# Fitting a nanobody to a bacterial L7/L12 domain protein

A phenylalanine is the only aromatic residue in a largely helical site that also offers leucines, lysines and glutamates. The site belongs to our target, a bacterial ribosomal protein L7/L12 C-terminal domain-containing protein, and the binder is a 117-residue nanobody.

Target sequence: MVEKKIVDPKHYGLPPRTVLIKMGQKKFIIVIKRKSRIIMKDALMILKKAEIIKTKISGASVELEITAPICSKSIKFLKENGIKILKEIQD

Starting binder: QWQLVESGGGLVQAGGSLRLSCTASGFTVSNNIVGWYRQTAGNEREWVAFIAIGGITDYADSVKGRFTISRDNAKNTVYLQMNSLKPEDTAVYYCAARNFARNRESWGQGTPVTVSS

A model of the two together, with the target as the first chain:
Amino acid sequence: MVEKKIVDPKHYGLPPRTVLIKMGQKKFIIVIKRKSRIIMKDALMILKKAEIIKTKISGASVELEITAPICSKSIKFLKENGIKILKEIQD
Amino acid sequence: QWQLVESGGGLVQAGGSLRLSCTASGFTVSNNIVGWYRQTAGNEREWVAFIAIGGITDYADSVKGRFTISRDNAKNTVYLQMNSLKPEDTAVYYCAARNFARNRESWGQGTPVTVSS
């Protein structure tokens, strides 16, 4: 069984408010819990965080879990750049 | 077979400019996230900038407004234009290409940049 745990984002070079889940050795999930819509500014920040994690952990995979709607441009951008969205809600 | 070669590093006075180049072989830069990173002795490697698949760019706060990343697809090359250089920009600069969906990455050898006061 892959053990899932919330980890300290600062250990991976991320801002302290980042909610980061580690699954096994190299799988990470960025969690964003908010009501406001995810837009391109947010998508750029998510990709930046993924790049920072991969700088620290070679071979890391990064996925996104969100509770808010996400605009279609942001969905396209994240998917094109290889970020899997675990629970997408298109408004 | 993925290879990246950096060039353009050197010694420059504070306030000066340098342009770094990162040329890829074995893959196409526009199909990958390509970034610049830097490392000083005794410290962890720091992200500087990327150009994403689709061409959108972003920068670390410490270099915004001074550094510009760009891509020339015909030359299969990514550039980092570094203006208004400061001594704290002194580092070895690396480029890397990543494809998260295919879990692939490649790093260059690094090019040293020294900014004298």

Every structure here is predicted, and every binding outcome is inferred from those structures, not measured. Residues are numbered sequentially along each chain, not by an antibody scheme. Each step modifies the baseline, meaning the best design so far.

## Step 1: I33N/A52F/F100R

These substitutions span all three binding loops, or CDRs. Binder Ile33 touches target Leu47, Glu51 and Asn81, and binder Ala52 meets target Phe77. Binder Phe100 lies across target Leu47, Ala50, Glu51, Lys54, Gly82 and Ile83.

With I33N/A52F/F100R, the predicted hold on the target loosens. No reliable pose emerges. Making two hydrophobic contact residues polar may be costly, but the three effects cannot be separated.

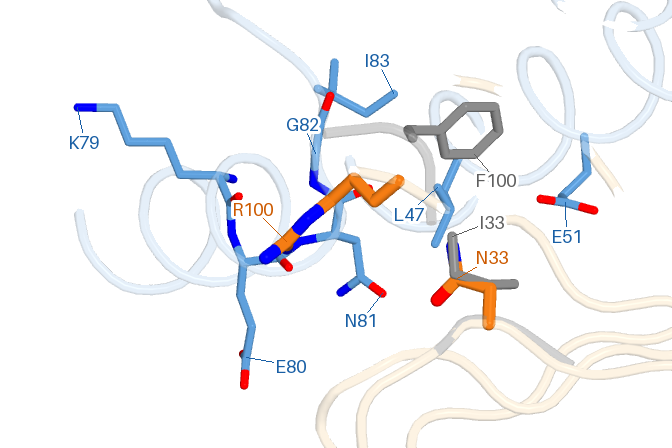
F100R and I33N are overlaid on the baseline pose, with old side chains gray, new ones orange, and target residues including Leu47, Glu51 and Asn81 blue. Each close-up shows one of several predicted models, with close polar atoms joined by dashes; the text follows the consensus of the predictions, so the two can differ.

## Step 2: D58R

Binder Asp58, in CDR2, only grazes target Leu44 and Lys48. Our calculations indicate that D58R disfavors complex formation. The variant cannot be placed with confidence, though repulsion between arginine and target Lys48 is a plausible cause.

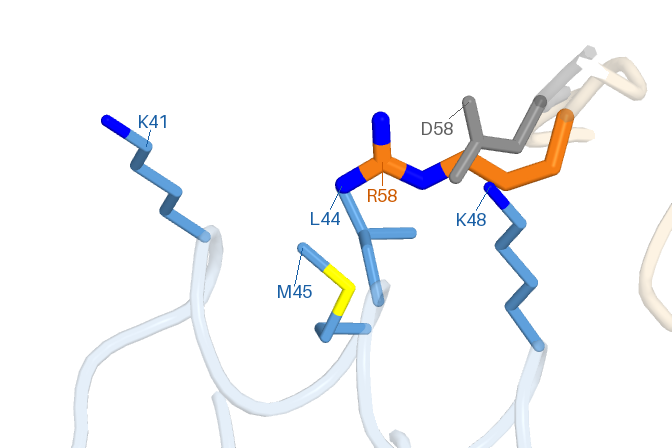
D58R is shown with target Lys41, Leu44, Met45 and Lys48.

## Step 3: I33N/R98W/N103Y

Alongside Ile33 in CDR1, two binder CDR3 residues change. Arg98 forms a salt bridge with target Glu51 and rests against Lys54, while Asn103 brushes target Lys54, Gly59 and Ala60.

According to the structural model, I33N/R98W/N103Y decreases binding. Binder Trp98 still meets target Lys54 but cannot form the salt bridge, and binder Asn33 makes only faint contact. These losses may outweigh a new hydrogen bond from binder Tyr103 to the backbone of target Gly59.

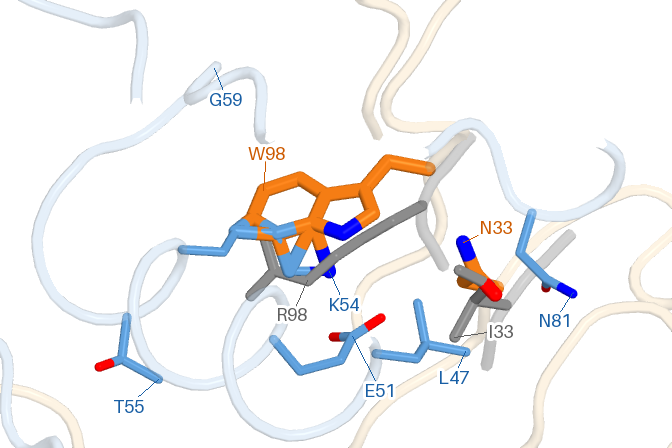
R98W and I33N appear with target Leu47, Glu51, Lys54 and Asn81.

## Step 4: A52F/I53T/N103L

Binder Ile53, in CDR2, lies against target Glu80 and Asn81, with a backbone hydrogen bond to the latter. Its neighbor Ala52 touches target Phe77, and binder Asn103 is peripheral.

A52F/I53T/N103L is predicted to impair binding severely. Without a dependable pose, contacts cannot explain the loss.

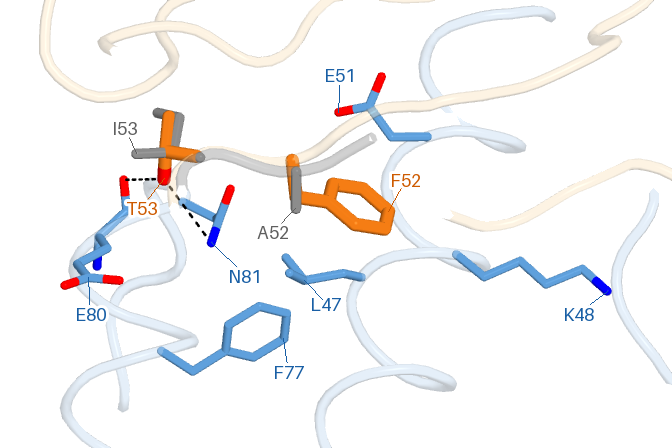
A52F and I53T are shown with target Leu47, Phe77, Glu80 and Asn81.

## Step 5: I53L/D58S/N103L

Binder Ile53, on target Glu80 and Asn81, now changes with the lightly engaged binder residues Asp58 and Asn103. Computed affinity following I53L/D58S/N103L turns out about unchanged, and the baseline stays.

In the binder, Leu53 keeps the packing and backbone hydrogen bond to target Asn81, Ser58 remains marginal, and Leu103 has no stable contact. Binder Trp47 and Phe100 gain contacts with target Thr55 and Asn81, respectively. Leucine seems a tolerable stand-in for isoleucine in this combination.

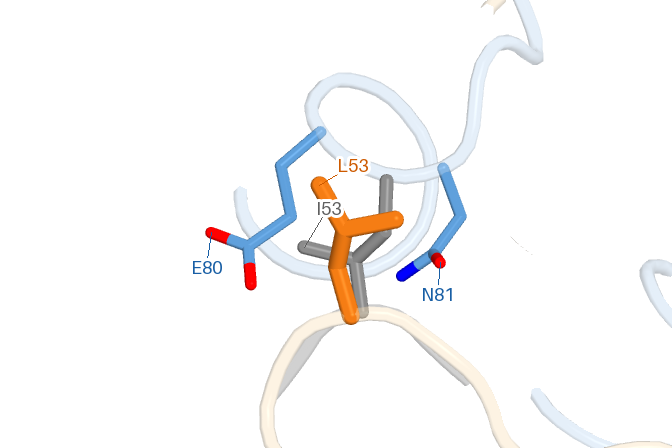
I53L appears beside target Glu80 and Asn81.

## Step 6: I33V/R98Y/N103V

The binder positions of step 3 change again: Ile33 on target Leu47, Glu51 and Asn81, Arg98 paired with target Glu51, and Asn103 at the rim. With I33V/R98Y/N103V in place, the modelled binder falls far short of the baseline.

Its pose is uncertain. Both aromatic replacements of Arg98 remove a positive charge, which suggests that the salt bridge matters, although neither is tested alone.

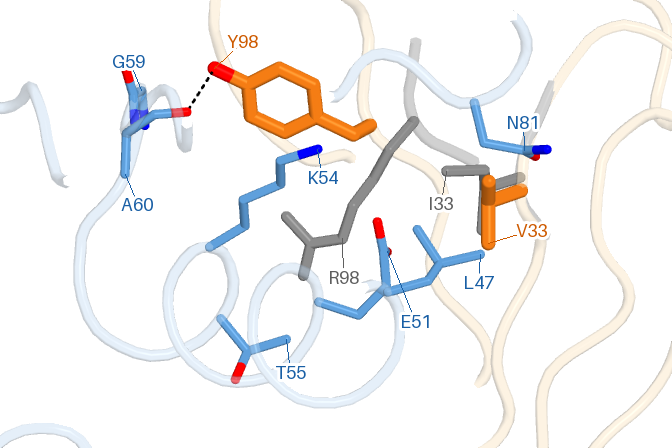
I33V and R98Y are shown with target Leu47, Glu51, Lys54 and Asn81.

## Step 7: D58N

D58N removes the charge of binder Asp58, which skims target Leu44 and Lys48, while preserving its size. The predicted hold on the target is essentially unchanged, and the substitution is not kept.

Binder Asn58 forms a hydrogen bond to the backbone of target Leu44. Such a bond may do little more than replace one with water.

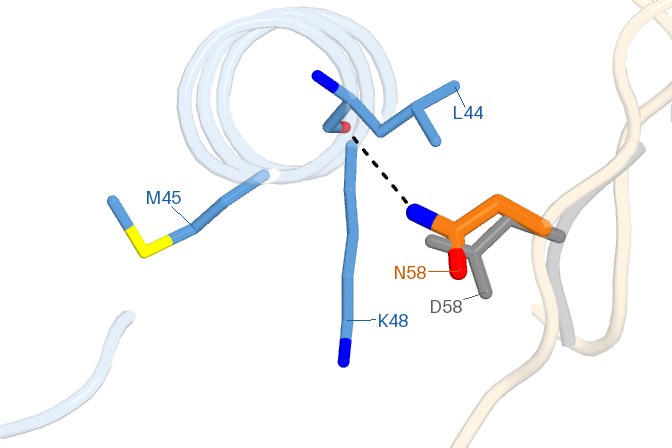
D58N appears with target Leu44, Met45 and Lys48.

## Step 8: I53D/F100L/A101L

In the binder, Ile53 contacts target Glu80 and Asn81, Phe100 covers the broad patch around target Glu51, and Ala101 just reaches target Gly82. Our calculations indicate that I53D/F100L/A101L makes complex formation less favorable.

No trustworthy pose results. Aspartate might be repelled by target Glu80, and leucine might cover less surface than the ring it replaces.

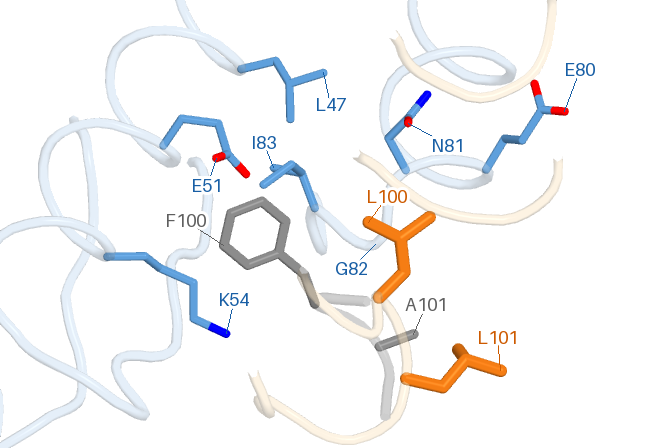
F100L and A101L are overlaid on the baseline pose near target Leu47, Glu51, Lys54 and Gly82.

## Step 9: A52K/Y59H/F100Y

Binder Ala52 faces target Phe77, binder Tyr59 grazes target Lys48, and binder Phe100 counts target Leu47 and Ile83 among its partners. According to the structural model, A52K/Y59H/F100Y greatly decreases binding.

The new contacts are unresolved. Bringing a charge or a hydroxyl against nonpolar surface could carry a desolvation cost.

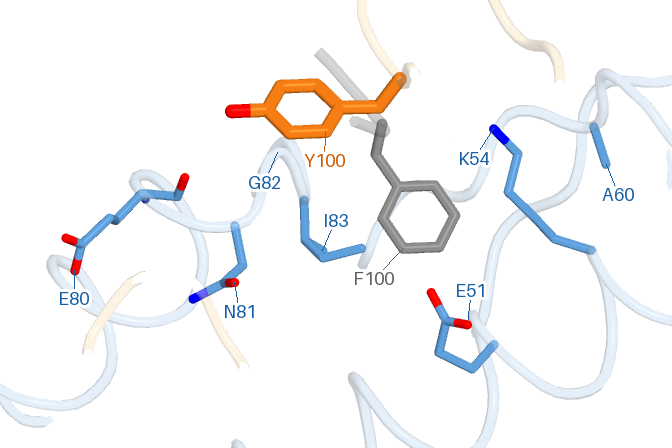
F100Y is overlaid on the baseline pose near target Glu51, Lys54, Gly82 and Ile83.

## Step 10: D58E

D58E lengthens binder Asp58, barely within reach of target Leu44 and Lys48, by one methylene group. The substitution is predicted to improve binding, and the variant becomes the baseline.

Binder Glu58 now rests against target Lys48, while binder Ile33 loses contact with target Glu51. Extra reach with a negative charge probably suits the lysine, although no salt bridge appears. This fits the loss with arginine and the neutral results of variants carrying the shorter asparagine or serine.

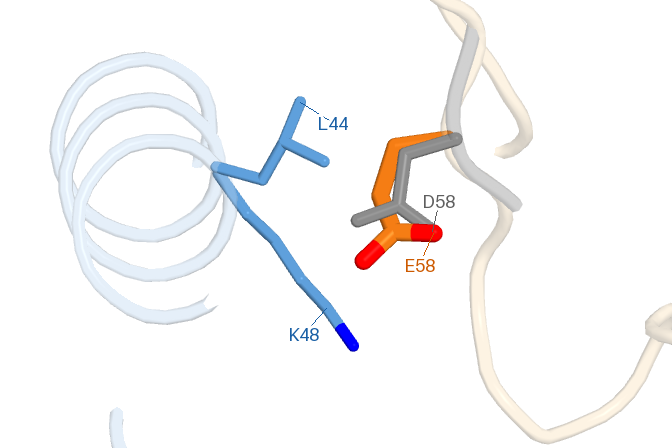
D58E is shown with target Leu44 and Lys48.

## Step 11: E58Y/R98Y/F100Y

Tyrosine replaces three binder residues: Glu58 on target Lys48, Arg98 on target Glu51 and Lys54, and Phe100 on target Leu47, Lys54, Gly82 and Ile83. With E58Y/R98Y/F100Y in place, the binder is predicted to underperform the baseline by a wide margin.

It has no convincing pose, perhaps because two charges that complement the target disappear together.

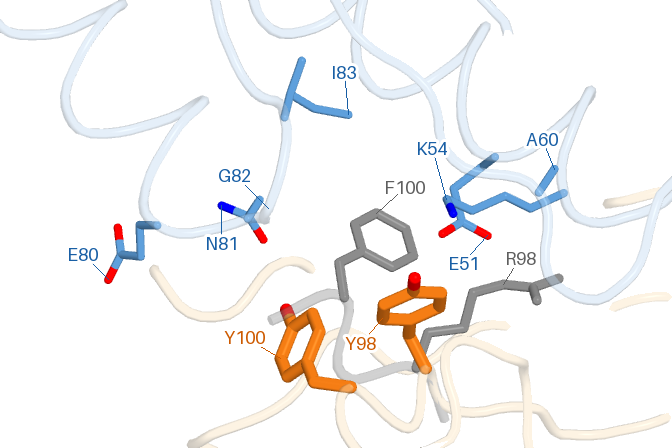
F100Y and R98Y are overlaid on the baseline pose near target Glu51, Lys54 and Gly82.

## Step 12: A52W/I53D/I56Y

Within the binder's CDR2, Ala52 touches target Phe77, Ile53 meets target Glu80 and Asn81, and Ile56 lies on target Leu44 and Phe77. With A52W/I53D/I56Y, the computed hold on the target loosens sharply.

The binding geometry is uncertain. Two large rings may compete for space around target Phe77, or aspartate may be unwelcome beside target Glu80.

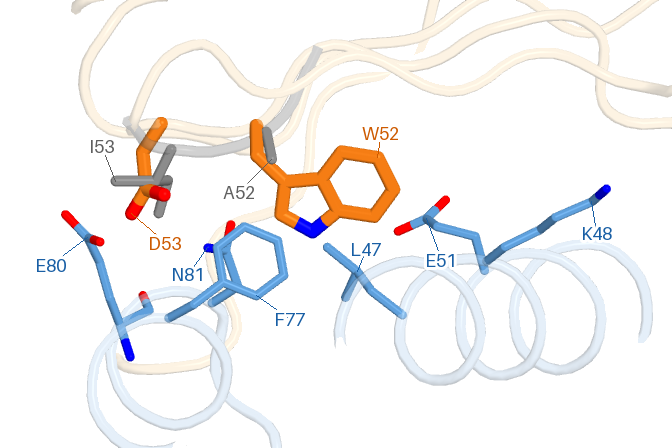
A52W and I53D are overlaid on the baseline pose near target Leu47, Phe77, Glu80 and Asn81.

## Step 13: F50R/A52Y/E105A

Binder Phe50, in CDR2, covers target Leu47, Lys48 and Glu51. Binder Ala52 reaches only target Phe77, and binder Glu105, in CDR3, hydrogen-bonds to target Ser58. Our calculations indicate that F50R/A52Y/E105A strongly favors complex formation, and all three substitutions join D58E in the baseline.

Binder Tyr52 spans target Leu44, Leu47, Phe77 and Asn81, and binder Arg50 lies against target Glu51. Binder Asn103 settles on target Gly59, with a hydrogen bond between their backbones. In exchange, binder Ile33 leaves target Leu47, and the binder's framework Tyr37 releases target Glu51 and Thr55. Better hydrophobic coverage and charge matching are plausible causes, but this step alone cannot divide the credit.

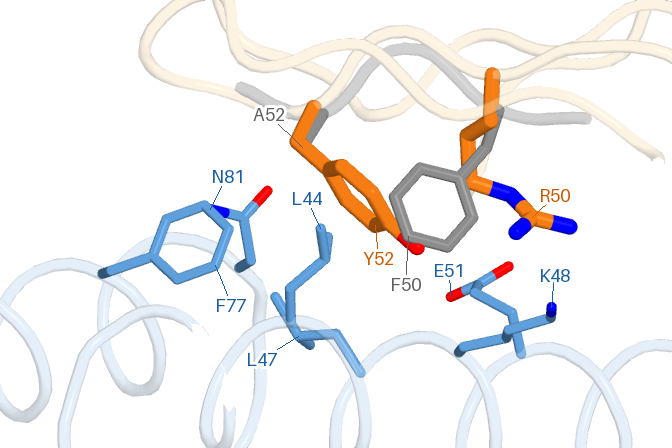
A52Y and F50R appear with target Leu44, Leu47, Glu51, Phe77 and Asn81.

## Step 14: R50F

R50F restores phenylalanine where binder Arg50 touches target Glu51. Predicted affinity turns out much lower.

Binder Phe50 touches the same glutamate, so the difference probably lies in chemistry: arginine complements the negative charge, whereas a nonpolar ring cannot.

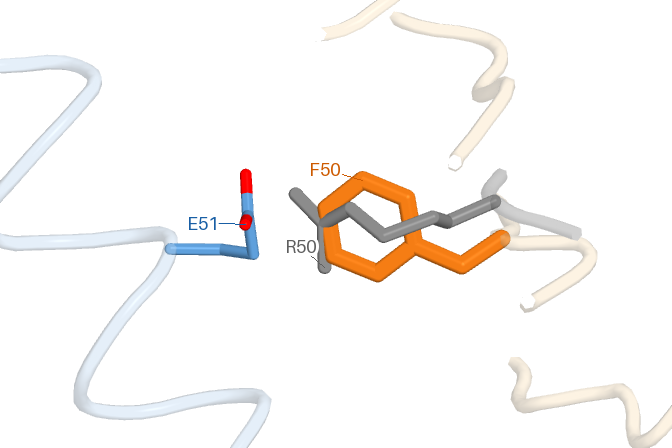
R50F is shown beside target Glu51.

## Step 15: R50T/I53R/R98H

Binder Arg50 and Arg98 both engage target Glu51, while binder Ile53 sits on target Glu80 and Asn81. With R50T/I53R/R98H in place, the modelled binder trails far behind the baseline.

No reliable pose is found. Removing both arginines from the glutamate is a likely cause, though losing the isoleucine may contribute.

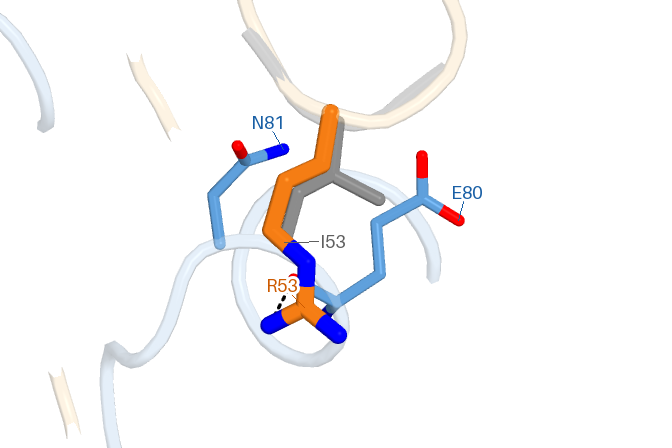
I53R appears with target Glu80 and Asn81.

## Step 16: Y52A

Y52A removes the binder ring that spans target Leu44, Leu47, Phe77 and Asn81. The predicted hold on the target loosens greatly, and the pose becomes uncertain.

This single reversion isolates the value of binder Tyr52, whose patch is presumably too wide for a methyl group. The earlier phenylalanine and tryptophan came with other substitutions, so their results do not establish that only tyrosine fits.

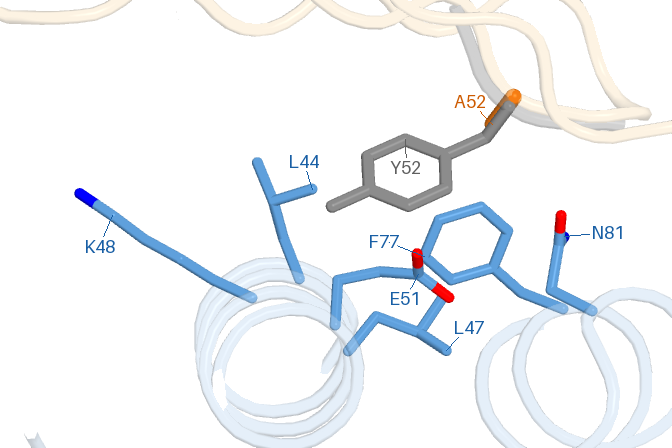
Y52A is overlaid on the baseline pose near target Leu44, Leu47, Phe77 and Asn81.

## Step 17: A105E

Binder Ala105 has no persistent contact with the target. Our calculations indicate that the reversion A105E strongly disfavors complex formation.

Binder Glu105 finds no steady partner either. Elsewhere, binder Arg50 gains a salt bridge to target Glu51, binder Phe100 trades target Asn81 for Leu47 and Ala50, and binder Asn103 loses its backbone hydrogen bond to target Gly59. These mixed changes do not readily explain so large a loss, which may reflect an indirect effect on CDR3 shape.

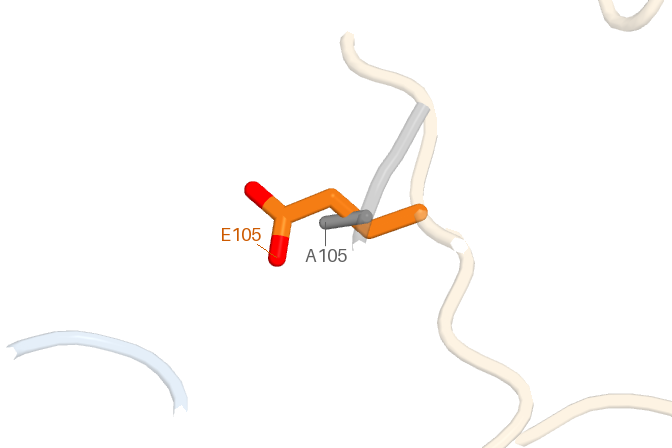
A105E is shown with no target residue close enough to draw.

## Step 18: I56P

Binder Ile56 rests on target Leu44 and Phe77. According to the structural model, I56P decreases binding severely.

The variant cannot be placed reliably. Proline restricts the backbone and lacks an amide hydrogen, so it may distort CDR2 as well as reduce hydrophobic contact.

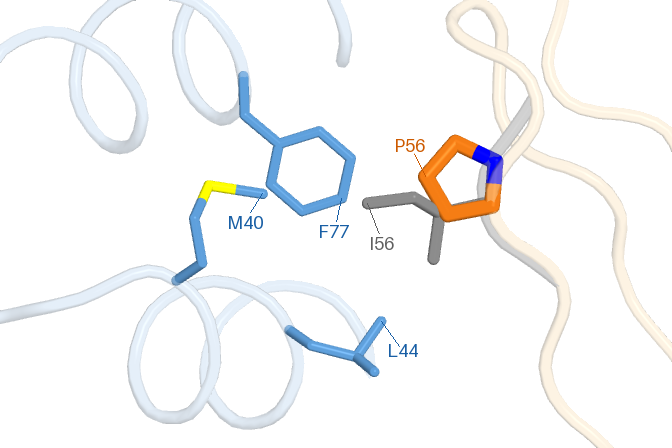
I56P is overlaid on the baseline pose near target Met40, Leu44 and Phe77.

## Step 19: I53G

Binder Ile53 contacts target Glu80 and Asn81, with a backbone hydrogen bond to the asparagine. With I53G, the computed hold on the target becomes much weaker.

No dependable pose remains. Glycine removes the side chain and adds flexibility, and either could unsettle the loop in a way that leucine, in step 5, apparently does not.

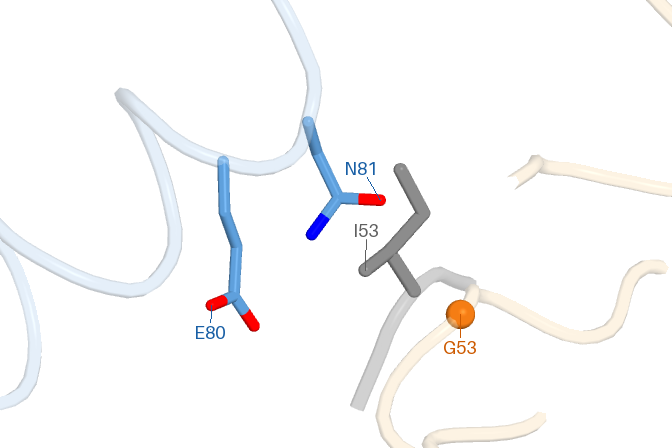
I53G is overlaid on the baseline pose beside target Glu80 and Asn81.

## The resulting design

The best design is that of step 13, carrying F50R/A52Y/D58E/E105A. It is predicted to bind far better than the starting nanobody, and its interface is modelled with confidence.

Final binder: QWQLVESGGGLVQAGGSLRLSCTASGFTVSNNIVGWYRQTAGNEREWVARIYIGGITEYADSVKGRFTISRDNAKNTVYLQMNSLKPEDTAVYYCAARNFARNRASWGQGTPVTVSS

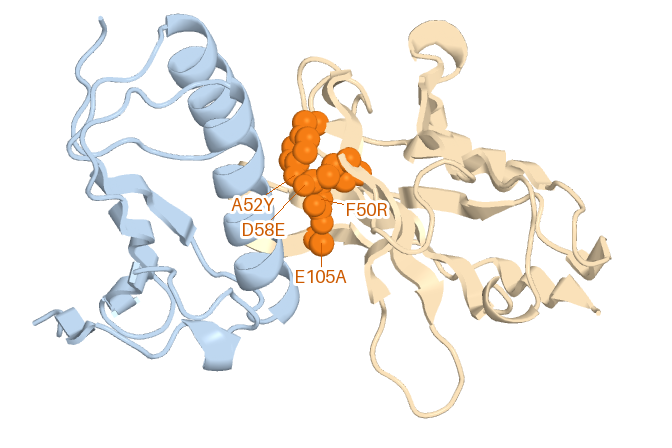
The final complex shows the target in pale blue and the binder in pale orange, with side chains that differ from the start as orange spheres.

## What this target wants from a binder

The predictions favor a CDR2 that covers the hydrophobic patch of target Leu44, Leu47 and Phe77, using tyrosine at binder position 52 and isoleucine at 56. They also favor a sizable aliphatic residue at binder position 53, against target Asn81.

Around that patch, they favor complementary charges: binder Arg50 and Arg98 at target Glu51, and binder Glu58 at target Lys48. In CDR3, alanine is preferred to glutamate at position 105, for reasons that remain unclear. Binder Ile33 and Phe100, which end up against target Asn81, appear worth keeping, although they, like Arg98, are changed only in combinations.

The predictions argue against arginine at binder position 58, phenylalanine at 50, alanine at 52, glycine at 53 and proline at 56.